# A nanobody meets a halobacterial DUF7344 domain

A tryptophan on a helix is the landmark of this site on a DUF7344 domain-containing protein from Halobacteriales. Our binder is a nanobody of 112 residues.

Target: MTHGVDEATVRDKRLEDAGIDSNRLGDALDDPHCQYLLQYLRDTTGSASISDCATYVVSQITDSPQEEVSDDVLRRVQTWFYHGQLPMLDEHGVVEFDPDSRTVRLADDSPV

Starting nanobody: EVQLVESGGGLVQAGGSLRLSCVASGIIGSRYTFAWYRQPPGNERDWVATIFRRSANYADSVKGRFTVSRDNAKNTLYLQMNSLEPEDTATYYCWDFYNLIWGQGTLVTVSS

None of these nanobodies has been made or assayed, so every structure and binding effect is a prediction.

The tryptophan is target W80. At the start, the binder's CDR2 loop lies along target R24 to P32, CDR3 reaches T62 and V73, and the framework meets R76. Numbering runs sequentially along each chain, with no antibody scheme.

Each mutant is built from the incumbent, the best design so far, and compared with it. Replaced residues always belong to the binder, and their contact partners to the target.

## CDR2 and the helix bearing target D27

Q: Binder A56 grazes target R24, and N57 hydrogen-bonds to it. What do A56T and N57Q do together?

A: Predicted affinity is much higher, and this mutant becomes the incumbent. T56 takes over the bond to R24, while Q57 hydrogen-bonds to W80 and to Q85, including its backbone. Binder R54 also gains bonds to N23 and D27. Glutamine's extra reach plausibly helps, though the replacements share the credit.

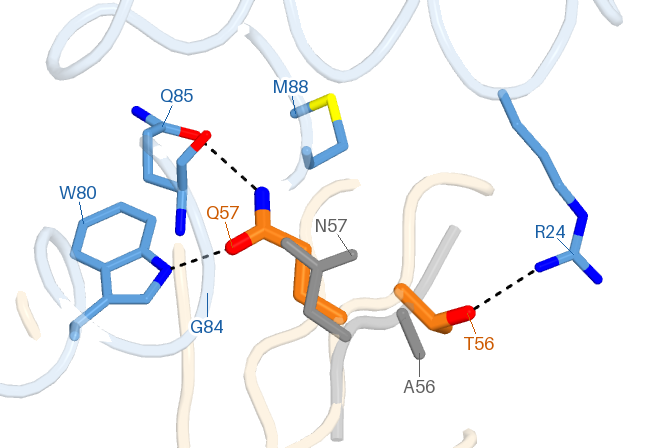
A56T and N57Q near target R24, W80 and Q85, with old side chains gray, new ones orange and target residues blue. These views use one predicted model apiece and draw its polar contacts as dashes; a bond that most other predictions lack is treated as absent in the text.

Q: S55 rests against target D27 and A28. How does S55F fare?

A: It is inferior by the score. The ring touches R24, A28 and M88, but binder R54 loses its N23 contacts and its backbone bond to D27. The bulk may displace the loop.

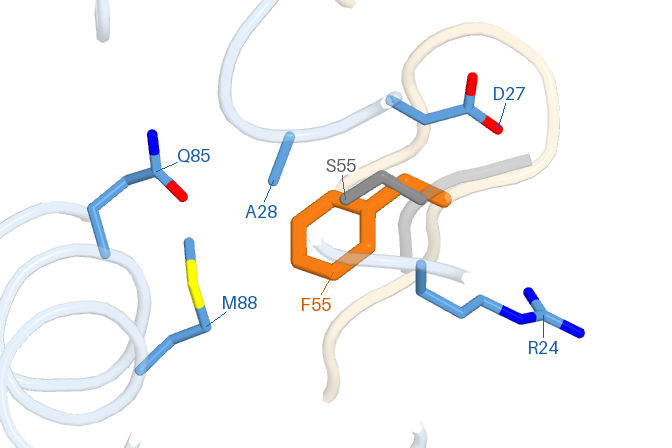
S55F with target R24, D27, A28 and M88.

Q: R53 forms a salt bridge with target D30, and R54 bridges to D27 and bonds to N23. What about R53F with R54W?

A: The pair is predicted to weaken binding greatly. No reliable pose emerges. Removing both positive charges beside an acidic patch is a plausible cause, as is adding two large rings.

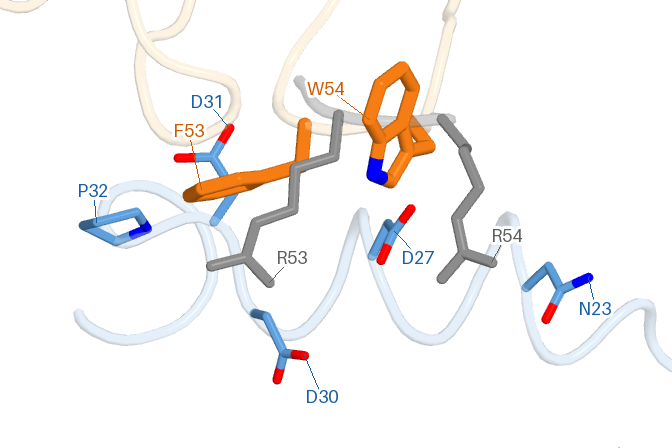
R53F and R54W, overlaid on the incumbent's pose, near target N23, D27 and D30.

## CDR1 and CDR2 along the target's aspartates

Q: Binder T33 hydrogen-bonds to target D31 and touches W80, while S55 lies against D27 and A28. What follows from T33F and S55G?

A: Predicted affinity falls sharply, and the placement becomes uncertain. Phenylalanine cannot keep the D31 bond and glycine may loosen CDR2, but this mutant cannot separate those effects.

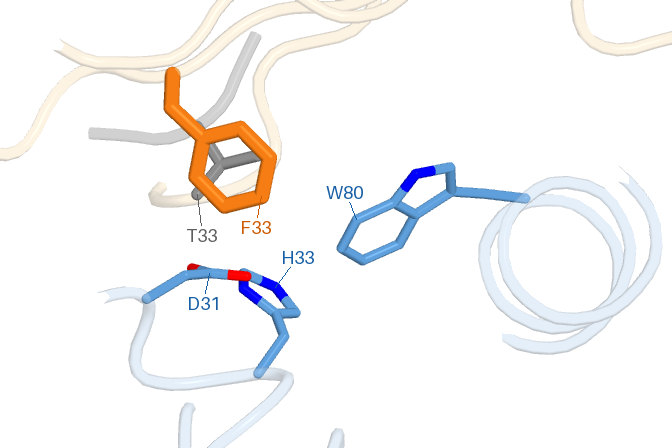
T33F beside target D31, H33 and W80.

Q: T33R and R54T exchange the threonine at target D31 and the arginine at D27. How does the swap compare?

A: It is predicted to weaken binding. R33 gains a salt bridge with D31, while T54 keeps only hydrogen bonds to D27. Binder T50 loses its bond to W80, and S55 loses its packing. The new charge pair apparently fails to offset the disruption.

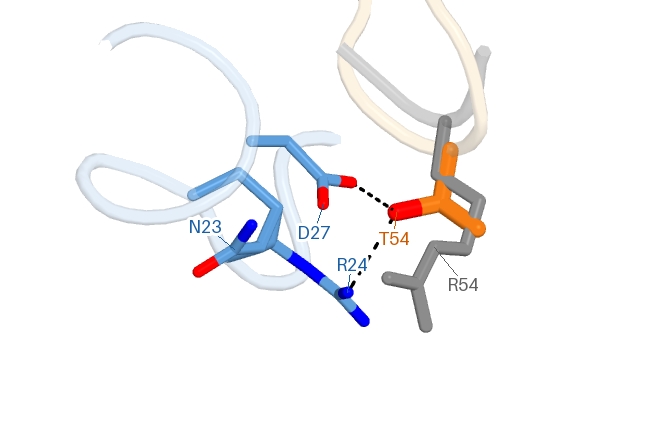
R54T near target N23, R24 and D27.

Q: R54 engages target N23 and D27. What happens with R54K alone?

A: The score is about level, so the incumbent stays. K54 retains just the backbone bond to D27, which suggests that arginine's side-chain contacts here are dispensable.

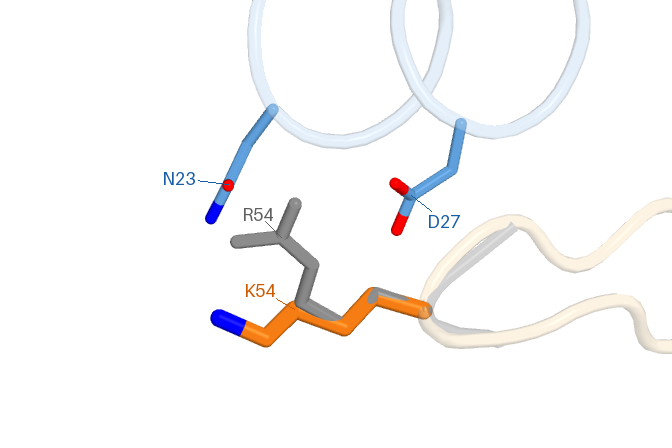
R54K with target N23 and D27.

## From target P32 across to Q85

Q: F52 covers target D27, D30, D31 and P32, and Q57 bonds to W80 and Q85. Where do F52L and Q57H lead?

A: Predicted affinity is lower. L52 no longer reaches D30 or P32. H57 bonds to R24 and touches W80 and M88, but gives up glutamine's hydrogen bonds. Either loss could be responsible.

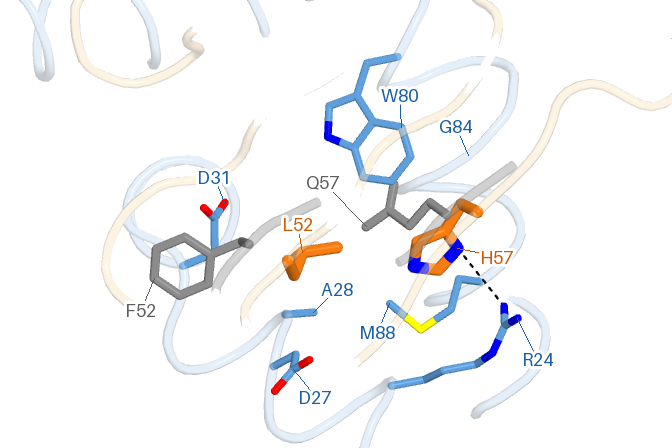
F52L and Q57H among target R24, D27, D31, W80 and M88.

Q: R53 pairs with target D30, and Q57 links to W80 and Q85. What is the effect of R53K with Q57G?

A: This mutant is far inferior by the score. K53 preserves the salt bridge, whereas G57 makes no lasting contact. Suspicion falls mainly on the missing glutamine, although neither replacement is isolated.

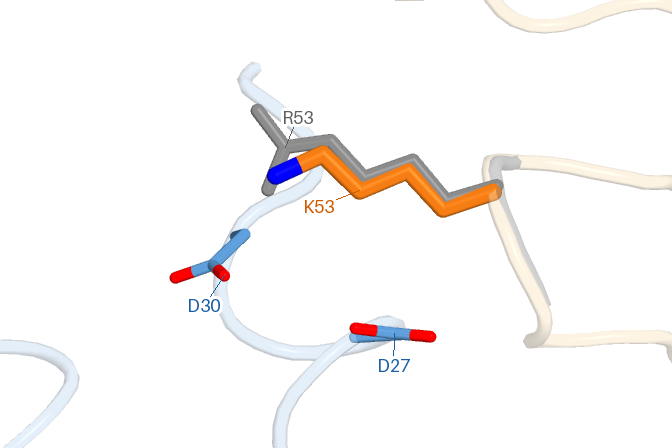
R53K beside target D27 and D30.

Q: Back at S55, next to target D27 and A28, what does S55Y do?

A: Predicted affinity drops steeply. Tyrosine adds contacts with R24 and M88, and binder R54 loses the same contacts as with S55F. Crowding of the loop again seems likely, though the contacts do not explain why tyrosine fares worse than phenylalanine.

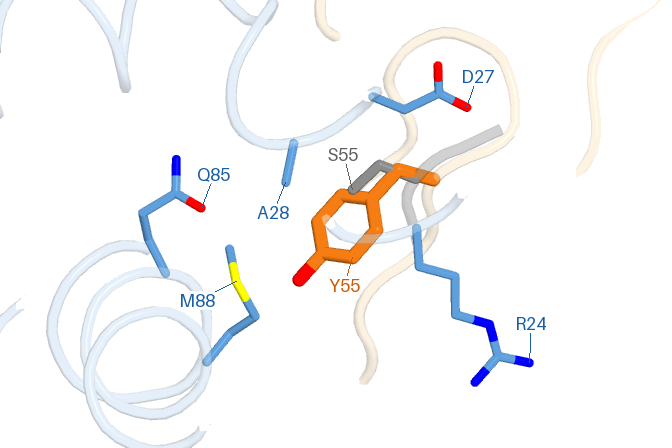
S55Y with target R24, D27, A28 and M88.

Q: How about R53K, at the bridge to target D30, combined with Q57N, at the bonds to W80 and Q85?

A: The combination is predicted to weaken binding. K53 keeps the bridge, but N57 merely touches G84, and binder T56 loses its bond to R24. Asparagine, one carbon shorter, probably cannot reach glutamine's partners.

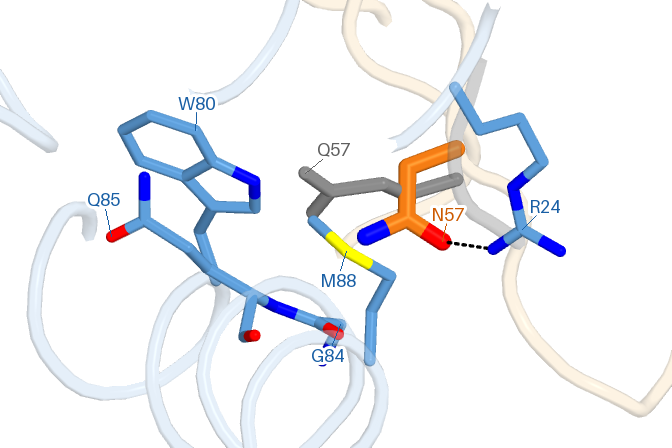
Q57N near target R24, W80, G84 and Q85.

## CDR3 and the surface around target V73

Q: Binder L100 touches only target V73. What comes of L100F?

A: It is superior by the score and becomes the incumbent. F100 contacts V58, I61, T62 and V73. The broad ring seems to cover this largely hydrophobic patch more fully than leucine.

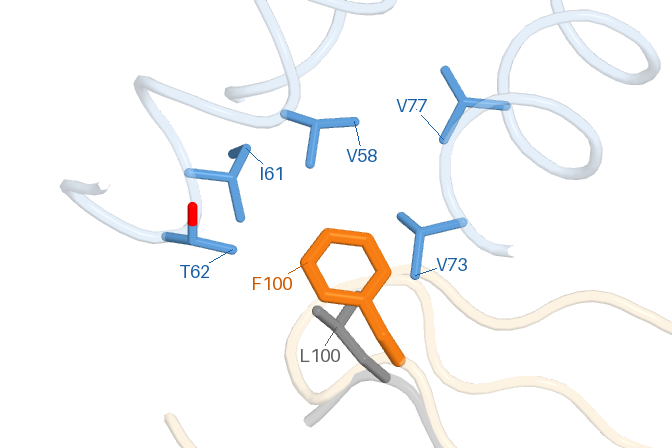
L100F with target V58, I61, T62 and V73.

Q: With Q57 bonded to target W80 and Q85, and F100 on that patch, what do Q57N and F100L do?

A: Predicted affinity is much lower. N57 bonds to the G84 backbone instead, and L100 reaches only T62 and V73. Undoing the phenylalanine gain presumably compounds the loss of glutamine's bonds.

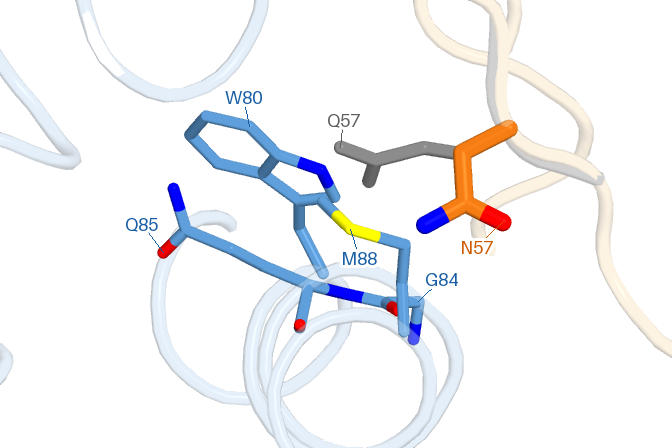
Q57N beside target W80, G84 and Q85.

Q: G29 in CDR1 has no regular target contact. F97 lies against V77 and W80, with its backbone bonded to target H33. What about G29L and F97V?

A: Together they are predicted to strengthen binding, giving a new incumbent. V97 keeps the backbone bond and packs against H33 and W80, while binder W95 gains V73 and V77. The smaller side chain may let its neighbors settle closer. L29 still makes no regular contact, but an indirect contribution cannot be excluded.

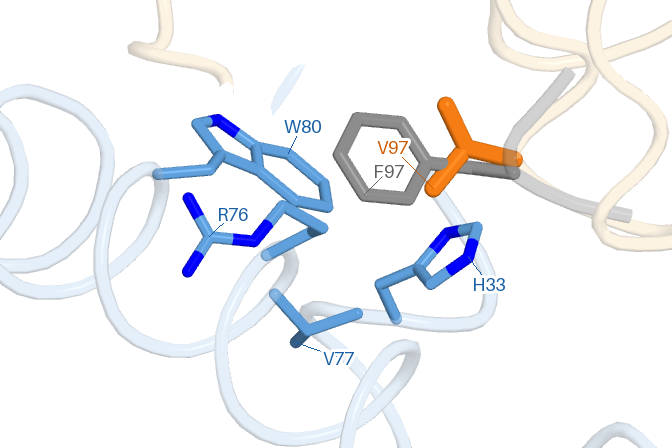
F97V among target H33, V77 and W80.

## Target D27, H33 and W80

Q: S55 still sits against target D27 and A28. What does S55G do by itself?

A: It is far inferior by the score. The complex has no dependable pose, perhaps because glycine makes the loop too flexible. This replacement could also account for the earlier result with T33F, leaving that one's own effect unknown.

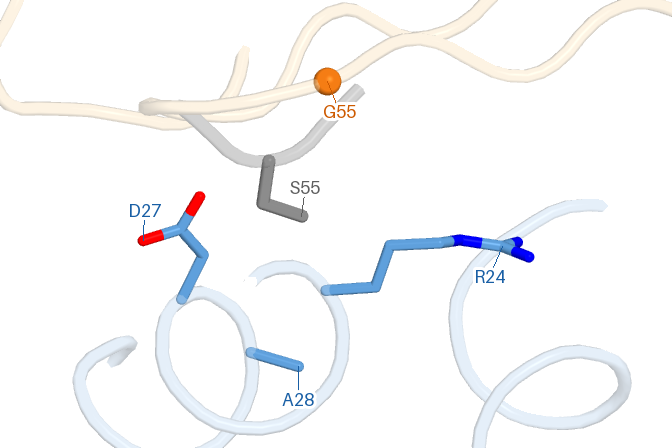
S55G near target R24, D27 and A28.

Q: T50 touches and hydrogen-bonds to target W80, and R54 contacts N23 and D27. How do T50W and R54Y fare?

A: They are predicted to weaken binding severely, and no convincing pose remains. A second tryptophan may not fit against W80, though the tyrosine could also be at fault.

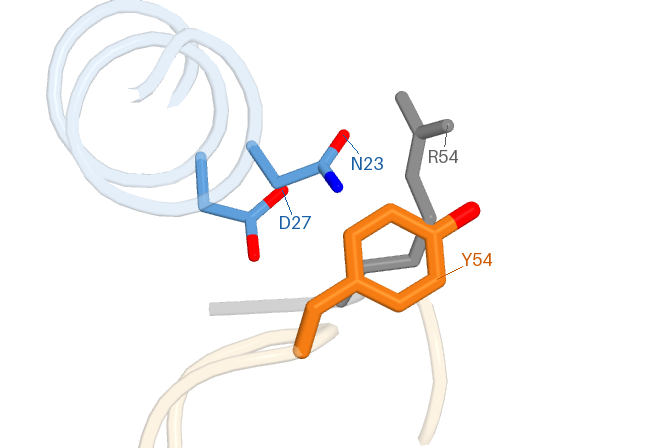
R54Y beside target N23 and D27.

Q: V97 nestles against target H33 and W80. What does V97N change?

A: Predicted affinity is far lower. N97 adds a hydrogen bond to H33 but loses W80, and binder E44 loses its salt bridge with R76. This spot appears to value nonpolar packing over an extra polar bond.

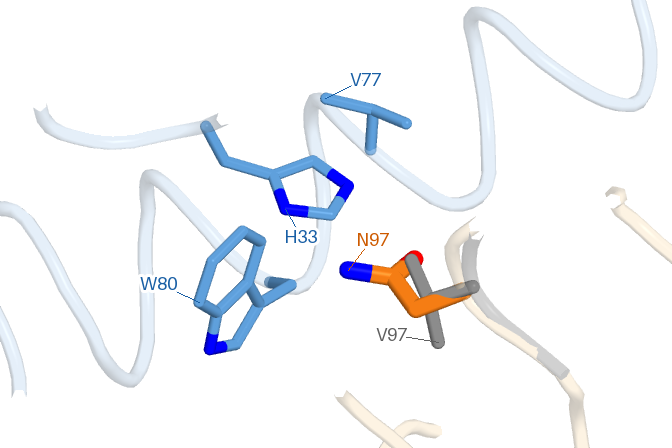
V97N with target H33, V77 and W80.

Q: T50 meets target W80, and S55 meets D27 and A28. What results from T50W with S55Q?

A: By the score, the mutant is greatly inferior. Its pose is unresolved, as with the other T50W mutant. That fits crowding at W80, but enlarging S55 could also contribute.

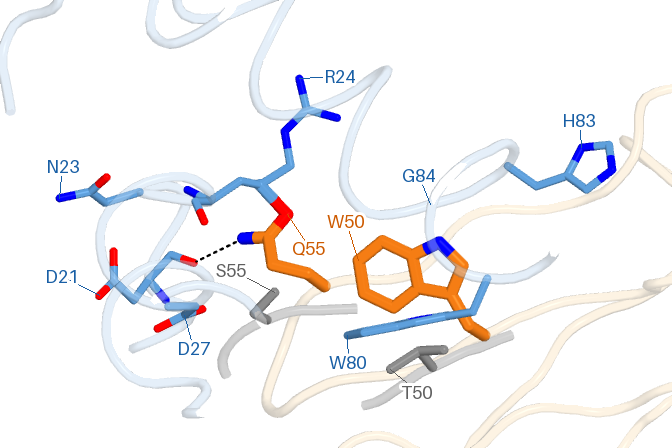
T50W and S55Q near target R24, D27, W80 and H83.

## What this target wants

The best design carries G29L, A56T, N57Q, F97V and L100F. Its predicted affinity is much higher than the starting nanobody's, and its interface is modelled with confidence.

Final nanobody: EVQLVESGGGLVQAGGSLRLSCVASGIILSRYTFAWYRQPPGNERDWVATIFRRSTQYADSVKGRFTVSRDNAKNTLYLQMNSLEPEDTATYYCWDVYNFIWGQGTLVTVSS

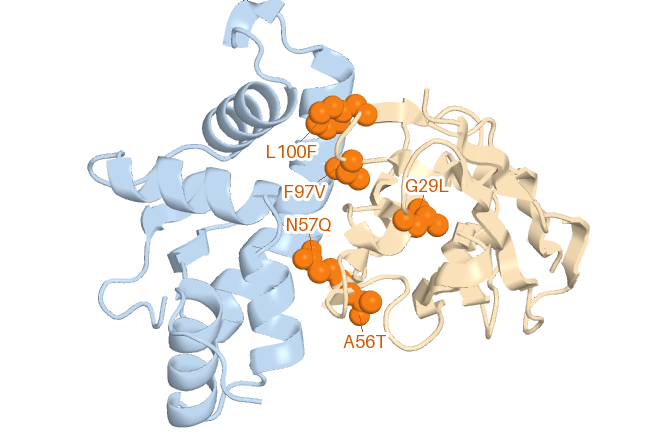
The final complex, with the target pale blue, the binder pale orange and side chains that differ from the start shown as orange spheres.

Around target W80, the predictions favor glutamine at binder position 57, reaching W80 and Q85, and a compact nonpolar residue at 97, against W80 and H33. At 100 they favor phenylalanine over leucine on the patch formed by target V58, I61, T62 and V73.

Along the target's aspartates, they favor keeping binder S55 and, less certainly, T33, F52 and R53. Position 54 accepts arginine or lysine. Binder T50 remains against W80, while W47 beside it and Y37, W95 and W102 around target R76 contribute contacts that no mutant probes.

The predictions argue against rings or glycine at 55, a shorter side chain at 57 and asparagine at 97. Bulky aromatics at 50, 53 and 54 also look risky, though they appear only in paired replacements.